# Nanobody substitutions against a Saliceae SCP domain

The target was an SCP domain-containing protein from Saliceae.

Target sequence: MKMSKIALAIISLVSLATVHHAHAQDSPQDFLNAHNAARASVGVGPMRWDDKVAAFARSYINGLRDGCRMVHSGGPYGENLAWGSPDLAGTGAVKMWVDERANYDYNSNSCVGGQCLHYTQVVWRNSVRLGCAKVRCNNGAGTLISCNYDPPGNYNDQRPFEFISSS

Starting nanobody, numbered sequentially along its chain: QVQLVESGGGLVQAGGSLRLSCAASGITVNYYAMGWYRQAPGKERELVAGIQPGSSTGYYADSVKGRFTISRDNAKNTVYLQMNSLKPEDTAVYYCAALDSSSRGEDYWGQGTQVTVSS

Modelled complex:
């Protein structure tokens, strides 16, 4: 009976955490968790949030709000953009990017059957700092999301990660 | 070499309809995020409609929701914008884009087709 009470308490705490977490989809930690889950699945170390990188992302996509434009900044970071309407959750954008894994062929280091470069940036081993921002477009056209990566990834002659990697 | 060629623009009275086409070569449209943008004189280019790779569900600017429909025909490697209940405010050059939007990805743009809606 004591073990049952402890198990019930643990289950209740997990349930409460799950409910709270389901409402918070756009926080820095939500973006980090989604990225780091994908990175862990291929044996790549986690990124950390960086406020300078995030401030760059926010400043840039605020300038895109009038037309909801999907235009890269040309800045010093790697950059994944997403747009959705009427809204797009931060974790939803990351999921869209990670789902491109189906198009990435590791052996040839190429995209096959579709785009894959959002995914390869998400799991890019040498990118260690993450900063993201989400803004509502001024014309009601939806939501823009930018994630920026430092150092940048997706160099043509490099793989995002080593397939077999353990210490 | 990637080419996107828009067609189907023209002059139409308010309340009318047009169907824009974007014929692609050098890429497979089903594998790209495809978008229609428009630019009116003196204004910045704005997103009108988009469709994700492999999807039949479009995303729209509020100004065109319920009036415009983006679709994809994989057999013809062509993306369409069906524009109904046109308004003078829809007057612009319309551009097709194949967007990577990823880190170091390459975006492709058509040269545009003029749509003019008279009152």
């Amino acid at each position: 009976m004591k073990m049952s009470k402890i198990a019930l308490a643990i289950i209740s705490l997990v349930s409460l955490a799950t409910v709270h977490h389901a409402h918070a989809q756009d926080s820095p930690q939500d973006f980090l968790n989604a990225h780091n889950a994908a990175r862990a699945s291929v044996g790549v170390g986690p990124m950390r949030w960086d406020d300078k990188v995030a401030a760059f992302a926010r400043s840039y996509i605020n300038g895109l709000r009038d037309g909801c434009r999907m235009v890269h900044s040309g800045g010093p970071y790697g950059e994944n953009l997403a747009w959705g309407s009427p809204d797009l959750a931060g974790t939803g954008a990351v999921k869209m990017w990670v789902d491109e894994r189906a198009n990435y062929d590791y052996n040839s280091n190429s995209c096959v059957g579709g785009q894959c470069l959002h995914y390869t940036q998400v799991v890019w081993r040498n990118s260690v700092r993450l900063g993201c921002a989400k803004v509502r477009c001024n014309n009601g056209a939806g939501t823009l999301i930018s994630c920026n990566y430092d150092p940048p990834g997706n160099y043509n002659d490099q793989r995002p990660f080593e397939f077999i990697s353990s210490s | 070499q990637v080419q996107l060629v828009e067609s189907g623009g023209g002059l139409v009275q308010a309340g009318g309809s047009l169907r824009l086409s974007c014929a692609a070569s050098g890429i497979t449209v089903n594998y790209y995020a495809m978008g229609w943008y428009r630019q009116a004189p003196g204004k910045e280019r704005e997103l009108v409609a988009g469709i994700q790779p492999g999807s039949s569900t479009g995303y729209y600017a509020d100004s065109v929701k319920g009036r415009f429909t983006i679709s994809r025909d994989n057999a013809k490697n062509t993306v369409y914008l069906q524009m109904n209940s046109l308004k003078p405010e829809d007057t612009a050059v319309y551009y097709c884009a194949a967007l990577d939007s990823s880190s170091r990805g390459e975006d492709y743009w058509g040269q545009g087709t003029q749509v003019t809606v008279s009152s």

All structures and binding effects described here were predicted by computation, not measured.

## Step 1: Asp107→Leu

The Asp107→Leu variant was predicted to bind the target much worse. In the binder's CDR3, Asp107 had only grazed target Met70 and His72, yet with leucine the complex could not be modelled reliably. Such faint contacts did not explain the loss, though the carboxylate may have helped shape the loop. The starting design remained the baseline.

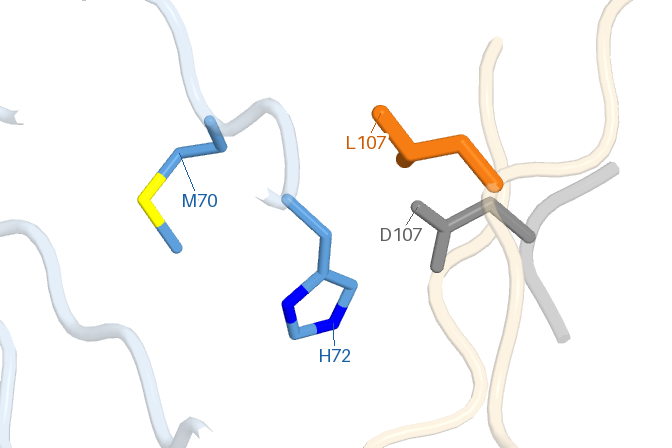
Asp107→Leu laid onto the earlier pose near target Met70 and His72, with the old side chain gray, the new one orange and target residues blue. In every panel, a dashed line is a polar contact in that particular model; a bond that most other predictions lack is treated as absent in the text.

## Step 2: Asp100→Leu

After Asp100→Leu, the binder was expected to bind far more loosely. The backbone of Asp100, in CDR3, had hydrogen-bonded to target His118, and the variant had no dependable placement. Leucine has the same backbone groups, so the aspartate side chain may have been holding them in position. The substitution was dropped.

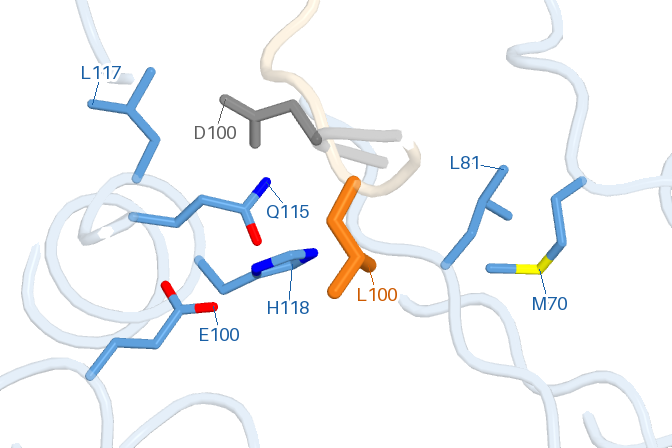
Asp100→Leu laid onto the earlier pose, with target Met70, Leu81, Glu100, Gln115, Leu117 and His118.

## Step 3: Ser103→Thr

For Ser103→Thr, the computed binding verdict was strongly favorable. Ser103, in CDR3, had paired backbone to backbone with target strand residue Glu79 and hydrogen-bonded to target Asn80, Gln121 and Asn154. Threonine kept these bonds and added one from its hydroxyl to the Glu79 backbone. It still lay against target Gly78 and Gln121, but traded packing on Glu79 for Asn154.

Elsewhere, binder Asp100 settled against target Gln115, while binder Ser101 lost its side-chain bonds to target Leu81 and His118. Threonine's branched side chain favors extended backbones, which may have suited this strand pairing. The variant became the baseline.

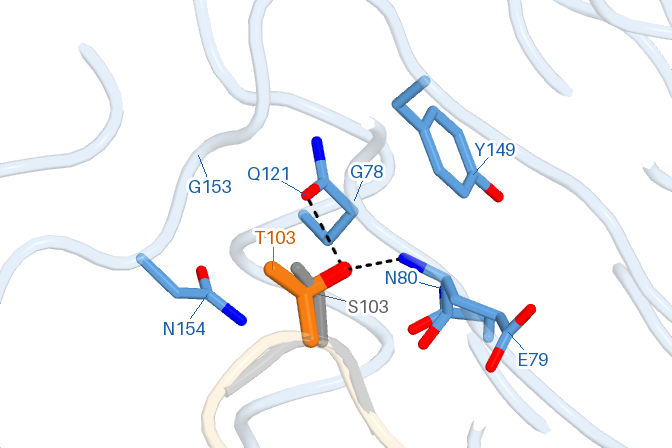
Ser103→Thr among target Gly78, Glu79, Asn80, Gln121, Tyr149, Gly153 and Asn154.

## Step 4: Ser101→Thr

Ser101→Thr loosened the binder's predicted grip. Ser101, in CDR3, had rested on target Leu81 and used its backbone to bond with Leu81 and target His118. Threonine preserved this, added hydroxyl bonds to the Leu81 backbone and His118, and pressed against target Met70. These richer contacts did not account for the poorer result, and the baseline kept serine.

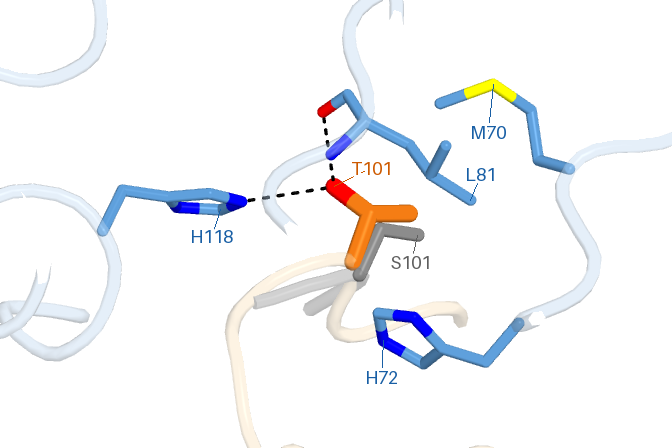
Ser101→Thr beside target Met70, His72, Leu81 and His118.

## Step 5: Ile51→Thr

The computed effect of Ile51→Thr on binding was strongly unfavorable. Both side chains at this CDR2 position only brushed target Trp83, but the variant lost a hydrogen bond from the backbone of binder Leu99 to target Gln115. This position usually faces into an antibody domain, so a polar hydroxyl may have disturbed the packing beneath the loops. Ile51 stayed.

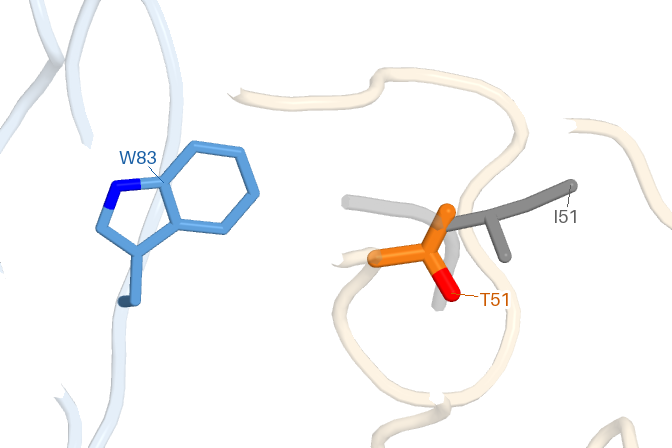
Ile51→Thr near target Trp83.

## Step 6: Ala33→Ile + Leu99→Asn

The Ala33→Ile + Leu99→Asn variant was predicted to bind better. In CDR1, Ala33 had made no lasting contact, whereas isoleucine reached the hydrophobic side chains of target Met70 and Trp83. In CDR3, asparagine stayed against Met70 and hydrogen-bonded to its backbone, though Leu99's backbone bond to target Gln115 was gone.

New hydrogen bonds also joined binder Tyr32 to target Gln115, binder Tyr37 to the Met70 backbone, and binder Glu46 to target Asn139. The pair plausibly served both the nonpolar side chain and the polar backbone of Met70, but neither substitution could be credited alone. Both entered the baseline.

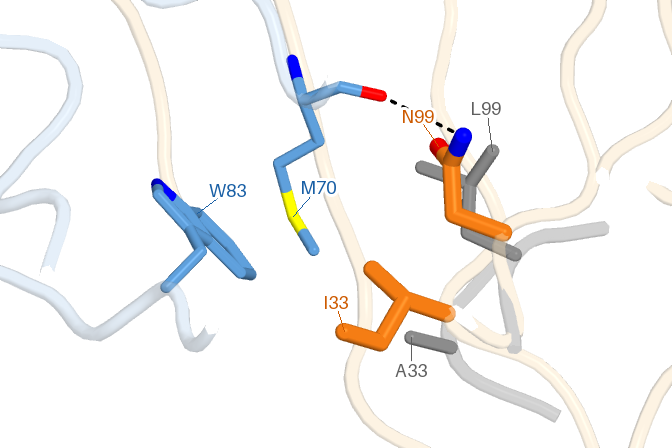
Ala33→Ile + Leu99→Asn with target Met70 and Trp83.

## Step 7: Asn99→Arg + Asp100→Leu

After Asn99→Arg + Asp100→Leu, much looser binding was expected. Binder Asn99 had engaged target Met70, while Asp100 had packed against target Gln115 and bonded through its backbone to target His118. The variant could not be positioned with any certainty. Asp100→Leu alone had done similar harm in step 2, so arginine's share was unknown. Neither substitution was kept.

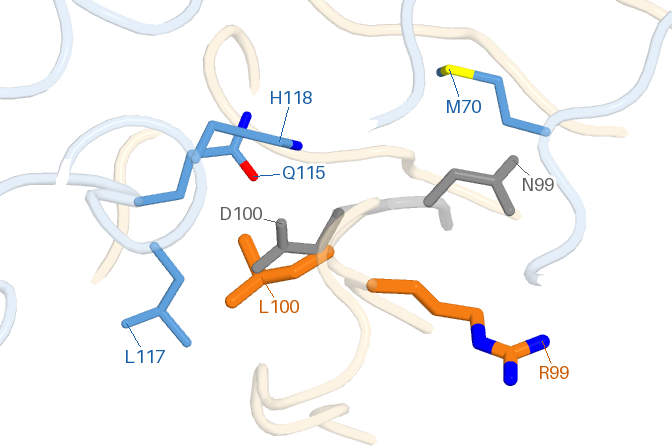
Asn99→Arg + Asp100→Leu with target Met70, Gln115, Leu117 and His118.

## Step 8: Ser101→Ala + Thr103→Ser

For Ser101→Ala + Thr103→Ser, the predicted verdict was strongly unfavorable. Binder Ala101 retained serine's contacts with target Leu81 and His118. Ser103 retained threonine's hydrogen bonds but packed on target Glu79 instead of Asn154. Farther off, binder Tyr32 lost its bond to target Gln115, and binder Leu47 came away from target Ala141.

Removing a hydroxyl and a methyl may have left CDR3 less well braced, but the contacts did little to explain so large a loss or to divide the blame. The baseline was unchanged.

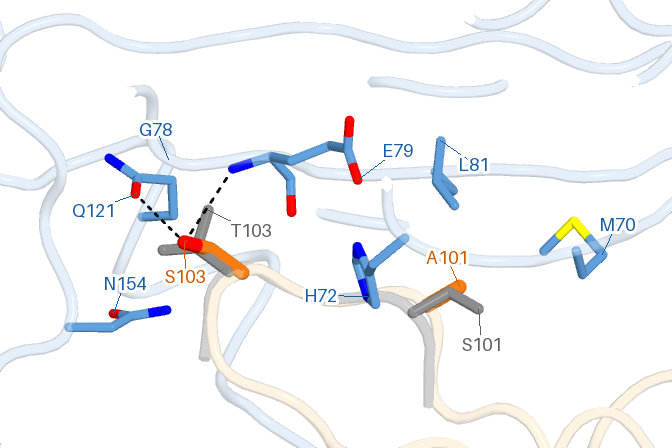
Ser101→Ala + Thr103→Ser with target Met70, His72, Gly78, Glu79, Leu81, Gln121 and Asn154.

## Step 9: Asn99→Tyr

Asn99→Tyr greatly weakened the binder's modelled hold on the target. Asparagine had fitted against target Met70 and bonded to its backbone, whereas tyrosine gave no trustworthy arrangement of the complex. A site that had accommodated leucine and asparagine was perhaps too cramped for an aromatic ring. Asn99 stayed.

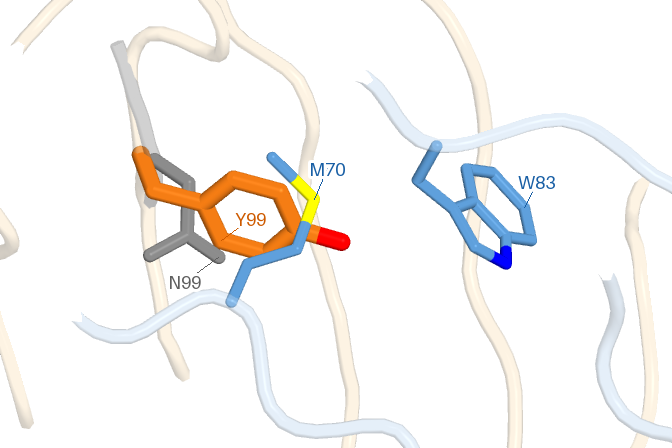
Asn99→Tyr laid onto the earlier pose near target Met70 and Trp83.

## Step 10: Ser101→Thr

The predicted effect of Ser101→Thr on the current baseline was favorable. As in step 4, threonine kept serine's contacts and added hydroxyl bonds to the target Leu81 backbone and His118, but here it did not pack on target Met70. Binder Leu47 gained contact with Met70, and binder Thr103 gained a side-chain bond to target Asn80. The backbone bond of binder Asp100 moved from His118 to target His72, and binder Tyr32 lost its bond to target Gln115.

The baselines of steps 4 and 10 differed only at binder positions 33 and 99, so the reshaped surroundings of Met70 may have let threonine sit more comfortably. Thr101 was carried forward.

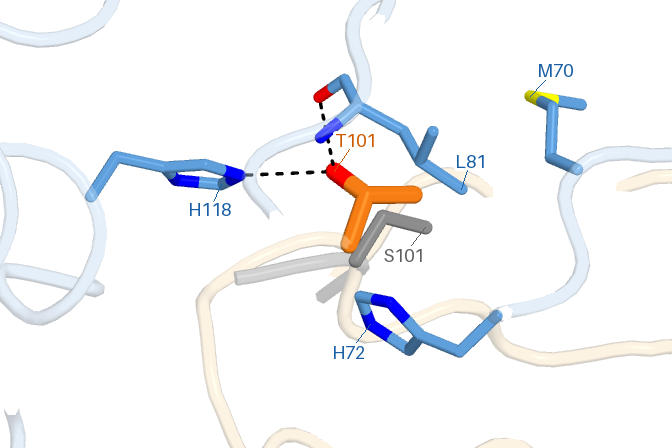
Ser101→Thr with target Met70, His72, Leu81 and His118.

## Step 11: Ser102→Arg

The Ser102→Arg variant was computed to bind worse. At this CDR3 position, both residues made backbone bonds to target His72 and His118 and lay against target Leu117 and His118. The unchanged contacts offered no explanation, although a long, charged side chain may have been costly to accommodate without a new partner. Ser102 was retained.

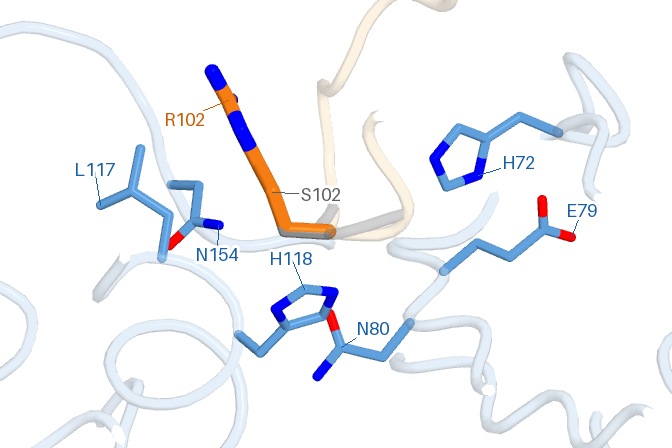
Ser102→Arg among target His72, Glu79, Asn80, Leu117, His118 and Asn154.

## Step 12: Gly50→Ala

After Gly50→Ala, the binder was predicted to bind far more loosely. Gly50, in CDR2, had lain just within reach of target Trp83. With alanine the binder shifted, and the new methyl grazed target Arg69 instead. Binder Leu47 gained contact with Arg69 and binder Thr101 with target Met70, but binder Ile33 left Trp83, and binder Tyr37 lost both Arg69 and its bond to the Met70 backbone. Even a methyl seemed too much for the original fit, and glycine stayed.

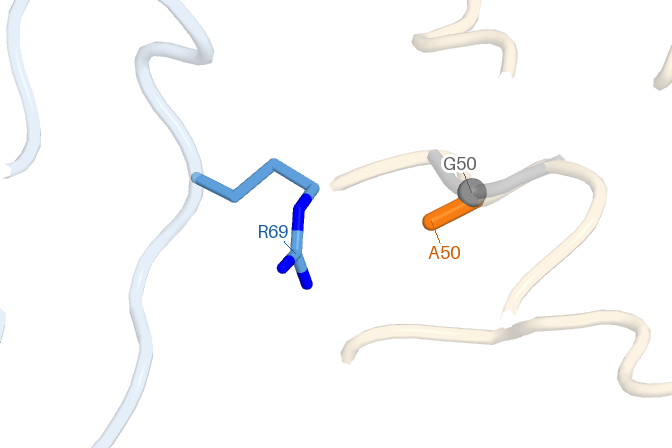
Gly50→Ala near target Arg69, with the old binder laid onto the new pose.

## Step 13: Thr103→Ser

For Thr103→Ser, the computed verdict was roughly neutral. Serine kept the bonds to target Glu79, Gln121 and Asn154 and the backbone bond to target Asn80. It lost the side-chain bond to Asn80 and traded packing on target Gly78 and Asn154 for Glu79. The methyl that had mattered in step 3 seemed dispensable here, perhaps because the intervening substitutions supported the loop. The baseline kept Thr103.

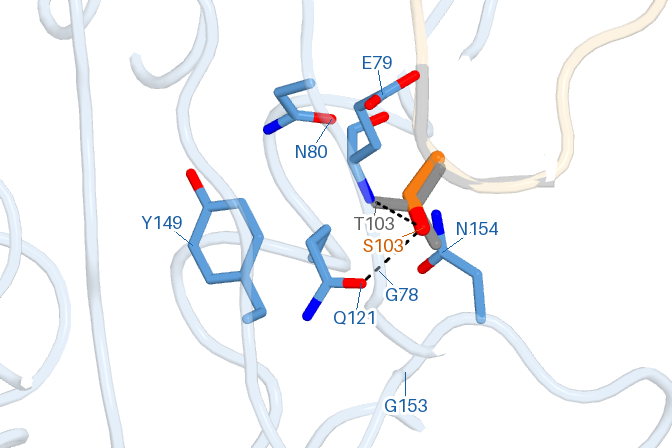
Thr103→Ser among target Gly78, Glu79, Asn80, Gln121, Tyr149, Gly153 and Asn154.

## Step 14: Tyr32→Leu

Tyr32→Leu left the predicted grip about as it was. In CDR1, tyrosine had only skimmed target Gln115, while leucine packed against it. Binder Asp100 gained a hydrogen bond to Gln115 as binder Tyr31 lost its backbone bond there. Binder Glu44 and Asp107 also came against target Asp66 and Val71, respectively. These exchanges apparently balanced out, and leucine was not adopted.

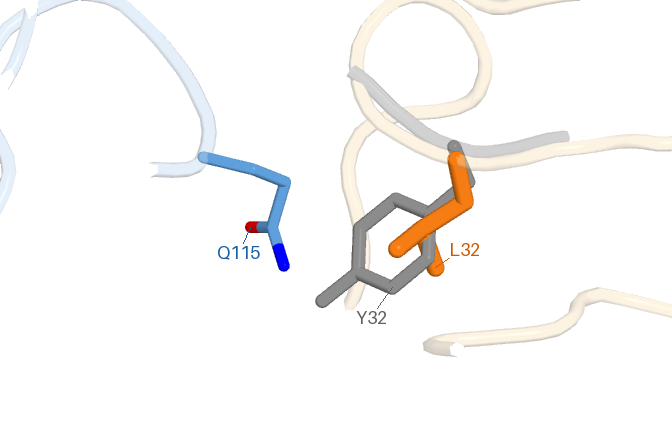
Tyr32→Leu beside target Gln115.

## Step 15: Ile51→Val

Ile51→Val had essentially no predicted effect on binding. Like isoleucine, valine made only marginal contact with target Trp83, and binder Glu44 gained packing against target Asp66. Valine is nearly the same shape as threonine, so the contrast with step 5 suggested that this position needed hydrophobic character more than length. The baseline retained Ile51.

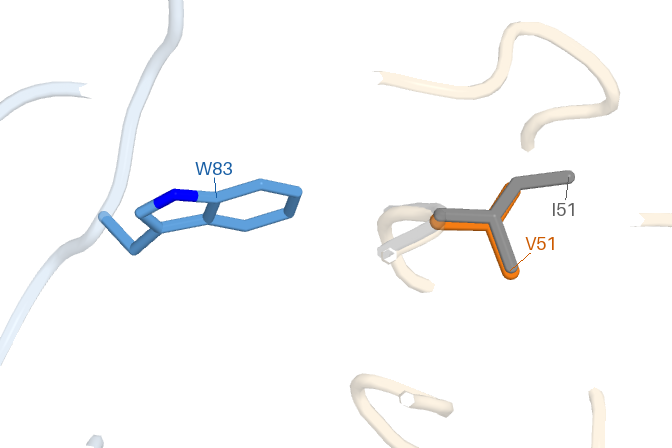
Ile51→Val near target Trp83.

## Step 16: Gly50→Gln

The Gly50→Gln variant was predicted to bind much worse. Glycine's faint contact with target Trp83 gave way to a hydrogen bond with target Arg69, and the binder again shifted. Binder Tyr31 and Tyr32 packed on target Gln115 and binder Leu47 on Arg69, but Tyr31 left target Gly113 and Gly114, and binder Ile33 left Trp83. As with alanine, added bulk appeared to displace the binder, and the new bond did not compensate. The substitution was discarded.

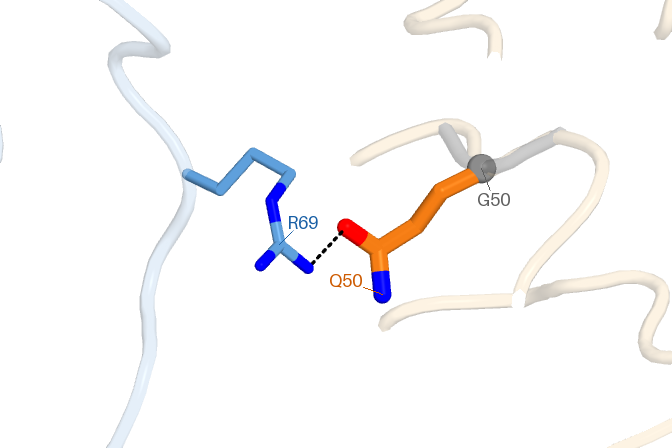
Gly50→Gln near target Arg69, with the old binder laid onto the new pose.

## The resulting design

The best design was the baseline from step 10, carrying Ala33→Ile + Leu99→Asn + Ser101→Thr + Ser103→Thr. Its complex was modelled with confidence, and its predicted binding was far better than that of the starting nanobody.

Final sequence: QVQLVESGGGLVQAGGSLRLSCAASGITVNYYIMGWYRQAPGKERELVAGIQPGSSTGYYADSVKGRFTISRDNAKNTVYLQMNSLKPEDTAVYYCAANDTSTRGEDYWGQGTQVTVSS

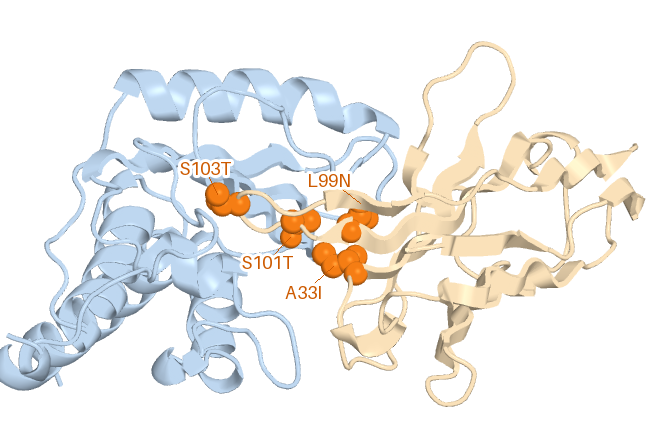
The whole final complex, with the target pale blue, the binder pale orange and side chains that differ from the start as orange spheres.

## What the predictions favored

The predictions favored a CDR3 whose backbone paired with target strand residues Glu79 and Leu81 and bonded to target His72 and His118. Small hydroxyl side chains suited binder positions 101 to 103. Threonine helped at 101 only once Ile33 and Asn99 were present, and at 103 it helped greatly at first, though serine later matched it.

Around target Met70 and Trp83, the preferred combination was hydrophobic Ile33 with compact, polar Asn99, supported by binder Tyr37, Leu47, Gln52 and Tyr59. Other contacts were never tested by substitution: binder Glu44 formed a salt bridge with target Arg69, binder Tyr31 covered target Gly113 and Gly114, and binder Arg104 lay against target Asn154 and Tyr155.

Binder residues with little side-chain contact also mattered. The models favored glycine at 50, a hydrophobic residue at 51 and aspartate over leucine at 100 and 107, while 32 accepted tyrosine or leucine. They argued against any added bulk at 50, a polar group at 51, an aromatic ring at 99 and arginine at 102.